# Editing a nanobody against the PH domain of human actin filament-associated protein 1-like 1

Target sequence: EVPCCGYLNVLVNQGWKERWCRLKCNTLYFHKDHMDLRTHVNAIALQGCEVAPGFGPRHPFAFRILRNRQEVAILEASCSEDMGRWLGLLLVEMG

Starting nanobody, numbered sequentially along the chain: EVQLVESGGGVVQPGGSLRLSCAASGFTISDFVMYWYRQAAGIERELIASISPDGTTEYVDSVKGRFTISRDNSENTMYLQMNSLRAEDTGLYYCARPIGAIYIDDFSSNGEYSYWGQGTLVTVSS

Every structure and outcome described here was computed rather than measured.

## Phe27Gly/Asp105Phe

With Phe27Gly/Asp105Phe applied, predicted binding was roughly maintained. The starting nanobody had no reliable binding mode. In the variant, CDR1 Gly27 only grazed target Gln70 and CDR3 Phe105 found no lasting partner, so the starting design remained the parent.

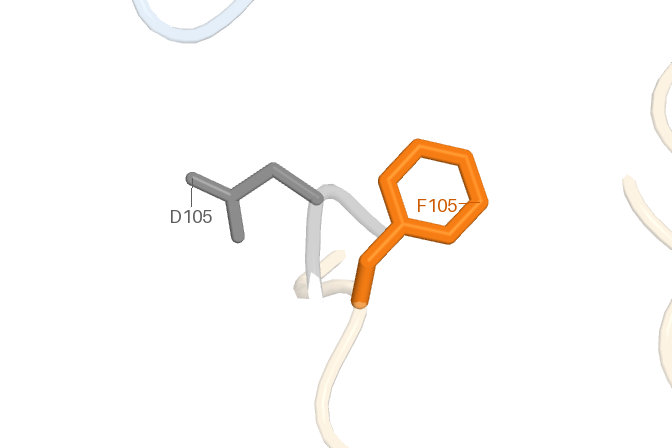
Asp105Phe, with the old side chain gray and the new one orange; target residues, blue in the close-ups, are too distant to appear here. Throughout, dashed lines are the polar contacts of just the one model drawn; the discussion ignores those that don't recur across predictions.

## Gly100Trp

Following Gly100Trp in CDR3, predicted affinity decreased relative to the parent. Neither glycine nor tryptophan gave a dependable complex, so contacts could not explain the drop.

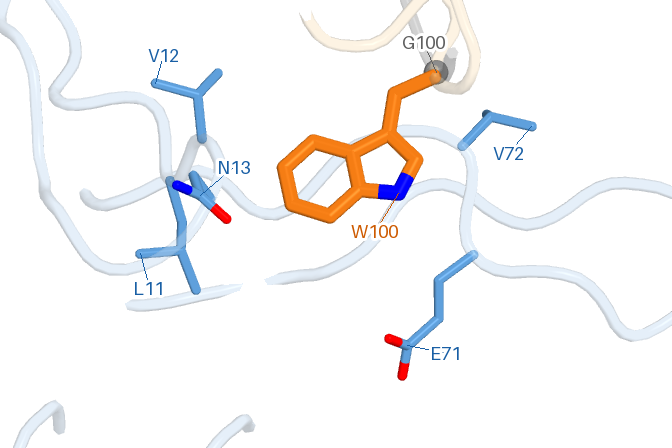
Gly100Trp near target Leu11, Val12, Asn13, Glu71 and Val72.

## Gly100Thr

Given Gly100Thr, the model expected improved binding. A defined complex emerged, with binder Thr100 hydrogen-bonding to the backbone of target Leu11 and resting against target strand residues Val72, Ala73 and Ile74. Threonine probably suited this spot because it offers a hydroxyl and a small packing surface while being less flexible than glycine. This variant became the parent.

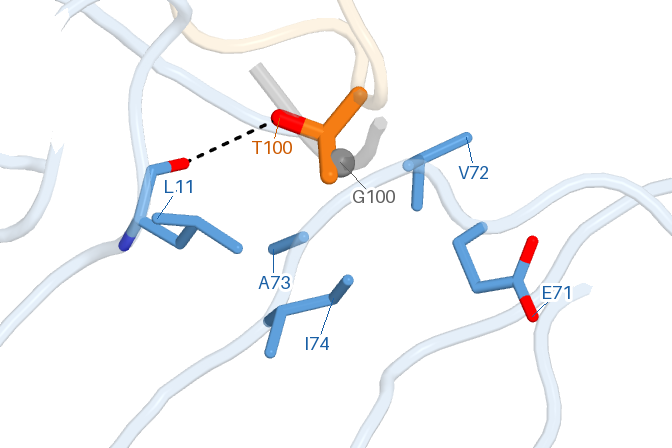
Gly100Thr beside target Leu11 and Glu71 through Ile74.

## Phe27Gln/Thr100His

For Phe27Gln/Thr100His, computed binding strength shrank sharply. In the parent, Phe27 had leaned on target Gln70 and Thr100 had fitted against the adjoining strand; the variant could not be placed reliably. Histidine may have been too bulky, although losing the Phe27 ring could also have mattered.

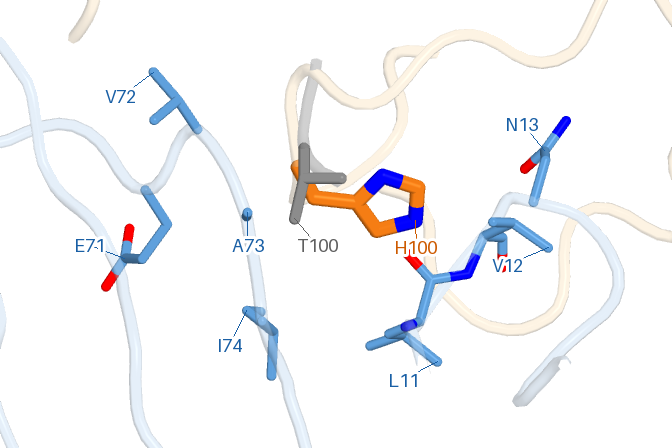
Thr100His with target Leu11 through Asn13 and Glu71 through Ile74.

## Phe27Tyr/Ala101Val

When Phe27Tyr/Ala101Val was made, predicted binding went down. Binder Phe27 had touched target Gln70, while Ala101 had packed against target Val72 and shared a backbone hydrogen bond with it. No convincing arrangement remained. Branched valine might have crowded that backbone pairing, but its effect was not isolated.

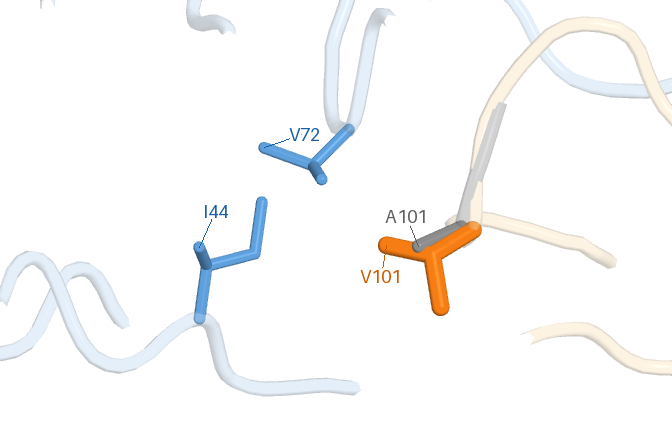
Ala101Val near target Ile44 and Val72.

## Asp106Tyr/Gly111Ile

The Asp106Tyr/Gly111Ile variant was predicted to bind more weakly than the parent. In CDR3, Tyr106 lost aspartate's faint contact with target Gln14, and Ile111, like glycine, merely brushed target Asn13. Binder Ile99 gained target Phe55, but Ile104 lost its backbone hydrogen bond to target Asn13, suggesting that the larger side chains shifted the loop.

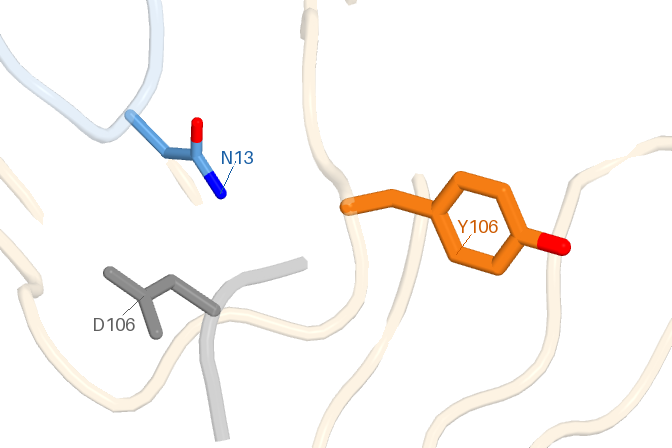
Asp106Tyr shown with target Asn13.

## Phe32Tyr/Ile102Leu

With Phe32Tyr/Ile102Leu applied, modelled binding stayed about level. CDR1 Tyr32 replaced a glancing contact with a hydrogen bond to the backbone of target Glu71. CDR3 Leu102 kept isoleucine's contacts with target Phe30, Asn42, Ile44 and Ala73, but traded Val10 and Val12 for a backbone bond with Asn13. Binder Thr100 also changed partners, and Phe27 left target Gln70. Gains and losses apparently balanced, and the parent was kept.

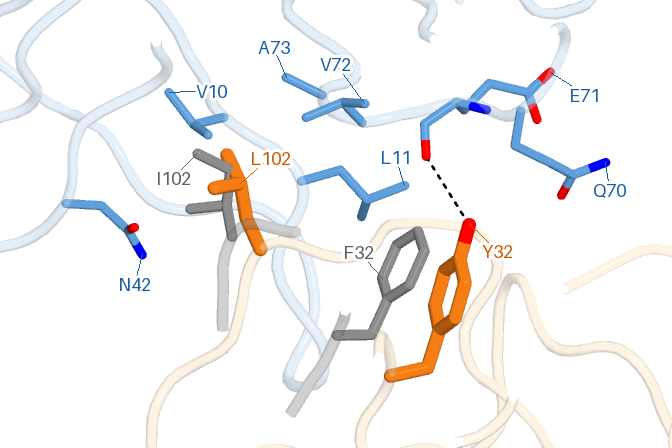
Phe32Tyr/Ile102Leu with target Val10, Leu11, Asn42 and Gln70 through Ala73.

## Tyr35Gln/Ile99Thr

Predicted affinity decreased following Tyr35Gln/Ile99Thr. CDR1 position 35 scarcely reached target Asn13 with either residue. In CDR3, Ile99 had packed against target Leu11 and Ile74, whereas Thr99 only skimmed Glu71 and Ile74, and binder Ile104 lost target Lys17. The smaller, more polar threonine plausibly covered that hydrophobic patch less well.

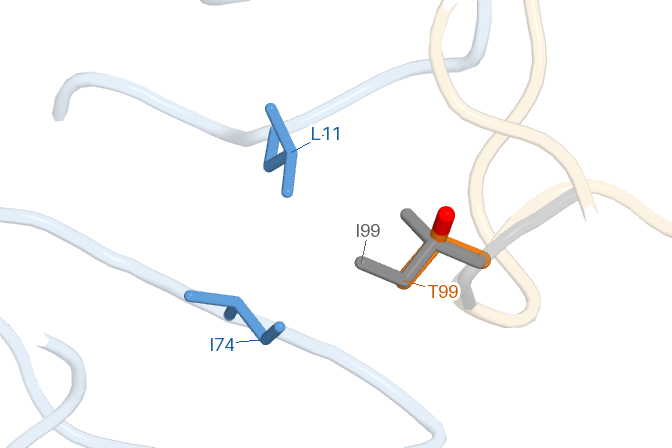
Ile99Thr beside target Leu11 and Ile74.

## Tyr35Gln/Ala101Val

Given Tyr35Gln/Ala101Val, the model expected greatly diminished binding. The parent's complex, with binder Ala101 paired to target Val72, gave way to an uncertain placement. Gln35 had allowed a defined complex in the previous variant, whereas both Val101 variants lacked one, which cast suspicion on valine without isolating it.

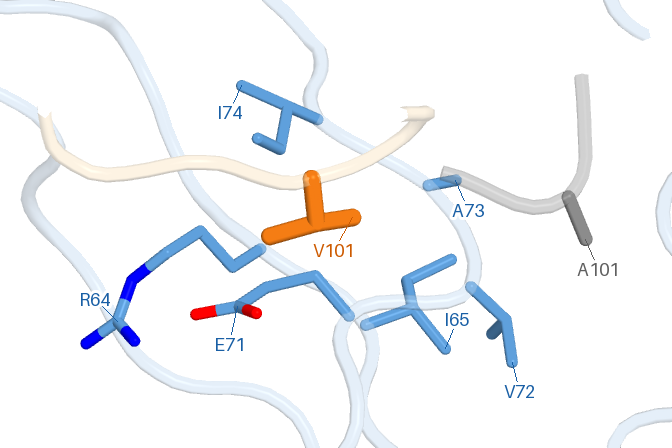
Ala101Val overlaid on the parent's pose, near target Arg64, Ile65 and Glu71 through Ile74.

## Ala101Ile/Ile102His

For Ala101Ile/Ile102His, predicted binding strength fell steeply. Binder Ala101 had paired with target Val72, and Ile102 had occupied a largely hydrophobic patch including target Val10, Phe30 and Ile44. The variant had no trustworthy fit. Crowding at 101, a polar ring at 102, or both could have been responsible.

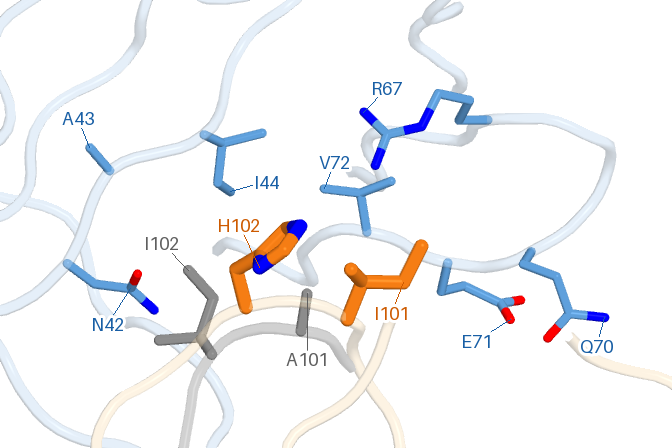
Ala101Ile/Ile102His near target Asn42 through Ile44 and Gln70 through Val72.

## Ile102Leu/Ile104Phe

When Ile102Leu/Ile104Phe was made, predicted binding went up substantially. Binder Ile104 had contacted target Val12, Gln14 and Lys17, with a backbone bond to Asn13. Phe104 instead spread across target Val10, Val12, Arg19, Phe30, Val41 and Asn42. Binder Leu102 gave up target Val10 and Val12, kept its other packing and paired its backbone with target Val72. Binder Ala101 added a backbone bond with target Glu71, and Ile99 reached target Phe55.

The two edits seemed complementary, with the ring covering surface that leucine vacated, so the gain belonged to the pair. This variant became the parent.

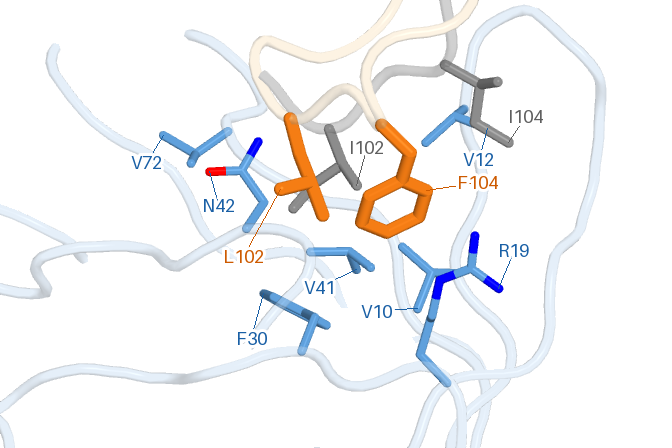
Ile102Leu/Ile104Phe among target Val10, Val12, Arg19, Phe30, Val41, Asn42 and Val72.

## Leu102Gly

The Leu102Gly variant was predicted to bind far more weakly than its parent. Glycine removed the side chain that had met target Phe30, Asn42, Ile44 and Ala73, and the complex became ill defined. Glycine can still form backbone bonds, so leucine's hydrophobic bulk probably held the loop in position for them.

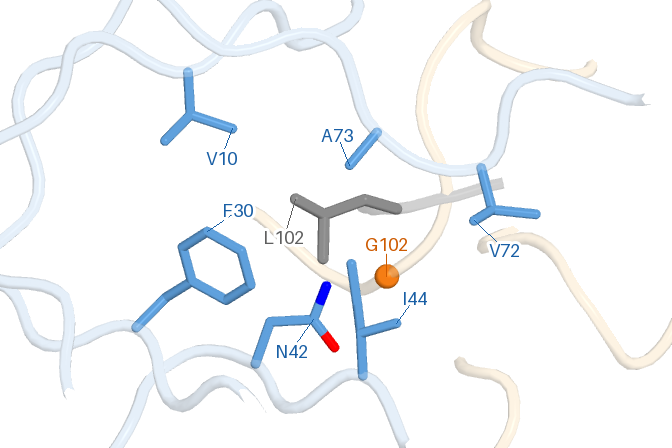
Leu102Gly with target Val10, Phe30, Asn42, Ile44, Val72 and Ala73.

## Gly26Asp/Glu58Lys

With Gly26Asp/Glu58Lys applied, predicted binding was enhanced. CDR1 Asp26 kept glycine's backbone hydrogen bond to target Gln70, and CDR2 position 58 had no persistent target contact before or after. Elsewhere, binder Phe104 gained target Lys17, and the Asp105 backbone bonded to target Gln14. Contacts at the edited sites did not explain the gain. Both edits were carried forward in the new parent.

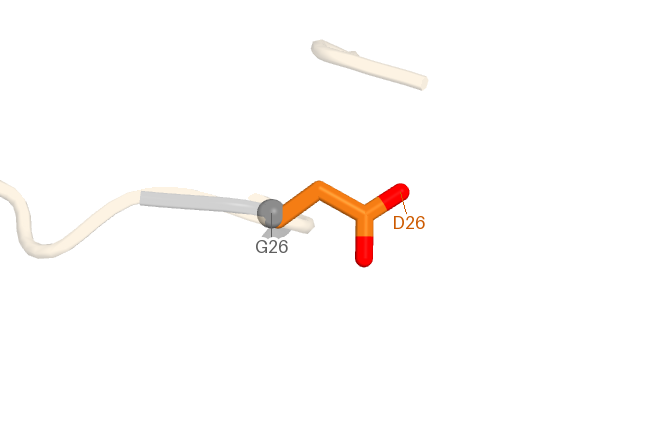
Gly26Asp, with no target residue near enough to be drawn.

## Tyr35Lys/Asp105Lys

Following Tyr35Lys/Asp105Lys, computed affinity decreased greatly. Binder Tyr35 had by now formed a hydrogen bond to target Asn13, which Lys35 hardly reached, and Lys105 lost the backbone bond to target Gln14. Binder Phe27, Pro98 and Phe104 each lost a packing contact, although Tyr113 gained target Phe55. The added positive charges may have been unwelcome at a site containing target Lys17 and Arg19.

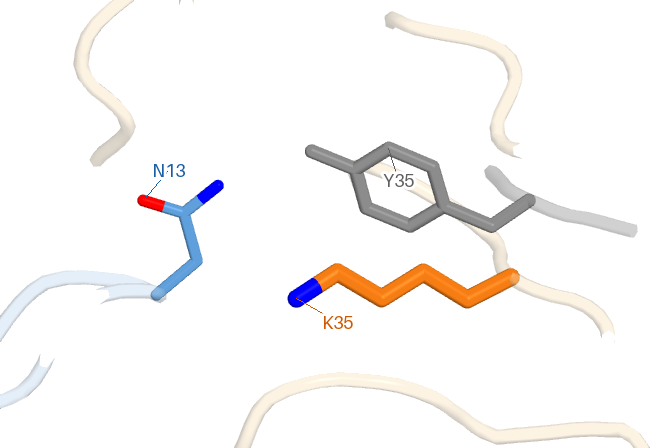
Tyr35Lys beside target Asn13.

## Thr100Trp/Tyr103Ser

Given Thr100Trp/Tyr103Ser, the model expected much poorer binding. Binder Thr100 had lain along target Glu71 through Ile74, and the Tyr103 backbone had bonded to target Asn42. The variant found no settled position. Tryptophan had already fared worse than glycine at 100, consistent with crowding, though Ser103 may have contributed.

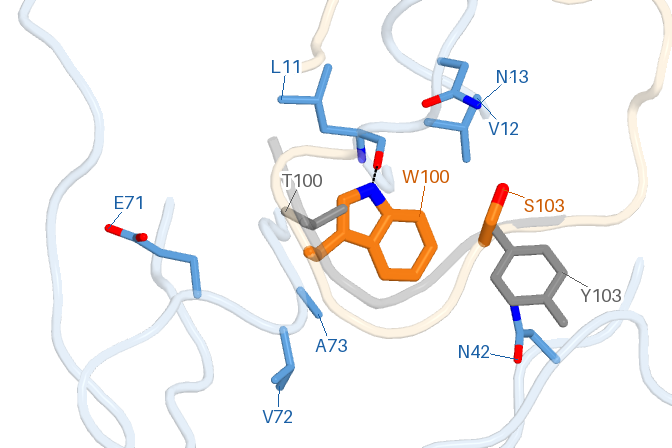
Thr100Trp/Tyr103Ser near target Leu11 through Asn13, Asn42 and Glu71 through Ala73.

## Arg97Thr/Thr100Tyr

For Arg97Thr/Thr100Tyr, modelled binding strength shrank markedly. The edits removed the CDR3 arginine that had hydrogen-bonded to target Gln70 and put another ring where threonine had fitted against the target strand. No reliable complex remained, and either change could have been the cause.

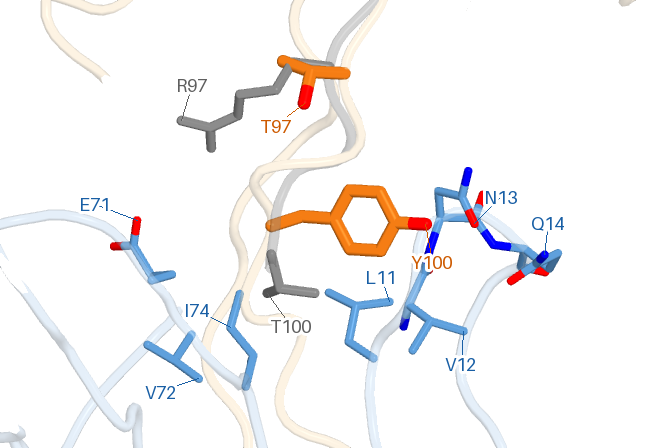
Arg97Thr/Thr100Tyr overlaid on the parent's pose, near target Leu11 through Gln14, Glu71, Val72 and Ile74.

## Ala101Ser/Ser108Gly

When Ala101Ser/Ser108Gly was made, predicted binding went down. Binder Ser101 preserved alanine's backbone bonds with target Glu71 and Val72, and CDR3 position 108 stayed at the fringe, near target Gln14. Binder Ser109 replaced Tyr113 against target Asn13. These small shifts offered no clear explanation.

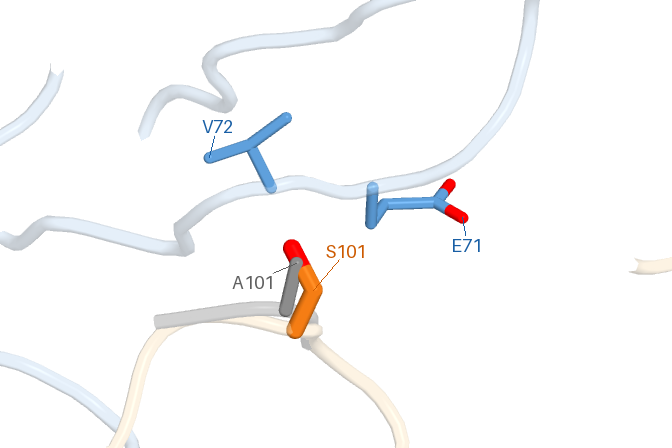
Ala101Ser beside target Glu71 and Val72.

## Leu102Trp/Phe104Asn

The Leu102Trp/Phe104Asn variant was expected to show far weaker binding than the parent. Binder Leu102 and Phe104 had jointly covered the surface around target Phe30, and without them the placement became doubtful. Tryptophan was plausibly too large for one site, and asparagine too small and polar for the other.

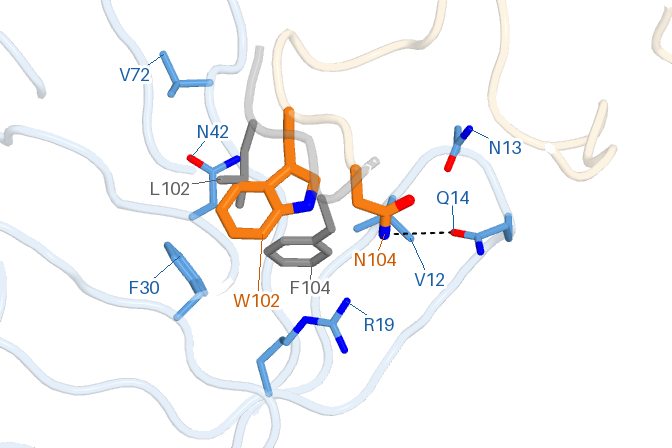
Leu102Trp/Phe104Asn with target Val12 through Gln14, Arg19, Phe30, Asn42 and Val72.

## Thr100Gln/Phe104Tyr

With Thr100Gln/Phe104Tyr applied, predicted binding was reduced. Binder Gln100 touched target Leu11 and Ile74 but left Glu71 through Ala73. Binder Tyr104 hydrogen-bonded to target Arg19 and, through its backbone, Asn13, yet lost packing partners including Val10, Val12 and Phe30. The new polar contacts, including one from binder Asp106 to target Gln14, apparently did not repay the lost packing.

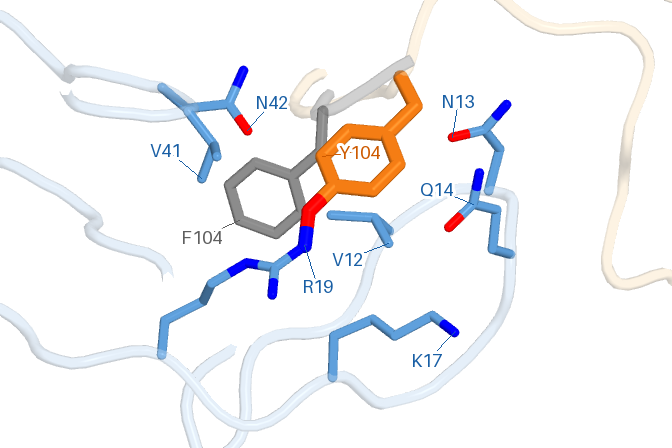
Phe104Tyr near target Val12 through Gln14, Lys17, Arg19, Val41 and Asn42.

## The final design

The best design carried Gly26Asp/Glu58Lys/Gly100Thr/Ile102Leu/Ile104Phe. It had a confidently modelled interface and was predicted to bind far better than the start.

Final sequence: EVQLVESGGGVVQPGGSLRLSCAASDFTISDFVMYWYRQAAGIERELIASISPDGTTKYVDSVKGRFTISRDNSENTMYLQMNSLRAEDTGLYYCARPITALYFDDFSSNGEYSYWGQGTLVTVSS

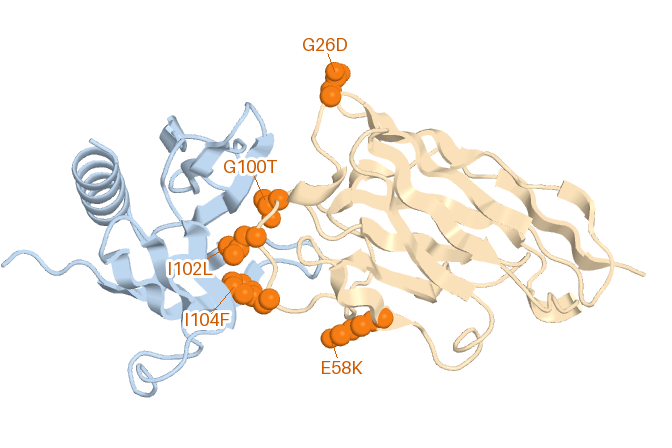
The final complex, with the target pale blue, the binder pale orange and side chains that differ from the start as orange spheres.

## What this target wants from a binder

The predictions favored a CDR3 that paired its backbone with target Glu71 and Val72 while covering the neighboring hydrophobic surface. On the binder, that meant isoleucine at 99 against target Phe55 and Ile74, compact threonine at 100, small alanine at 101, and leucine at 102 with phenylalanine at 104 around target Phe30. Hydrogen bonds supported this core, from binder Tyr35 to target Asn13, from the Asp105 backbone to target Gln14, and from Arg97 and the Asp26 backbone to target Gln70.

Single edits argued against glycine or tryptophan at binder position 100 and against glycine at 102. Less directly, paired edits disfavored other rings or glutamine at 100, branched residues at 101, polar or oversized residues at 102, more polar replacements at 99 and 104, and lysines at 35 and 105.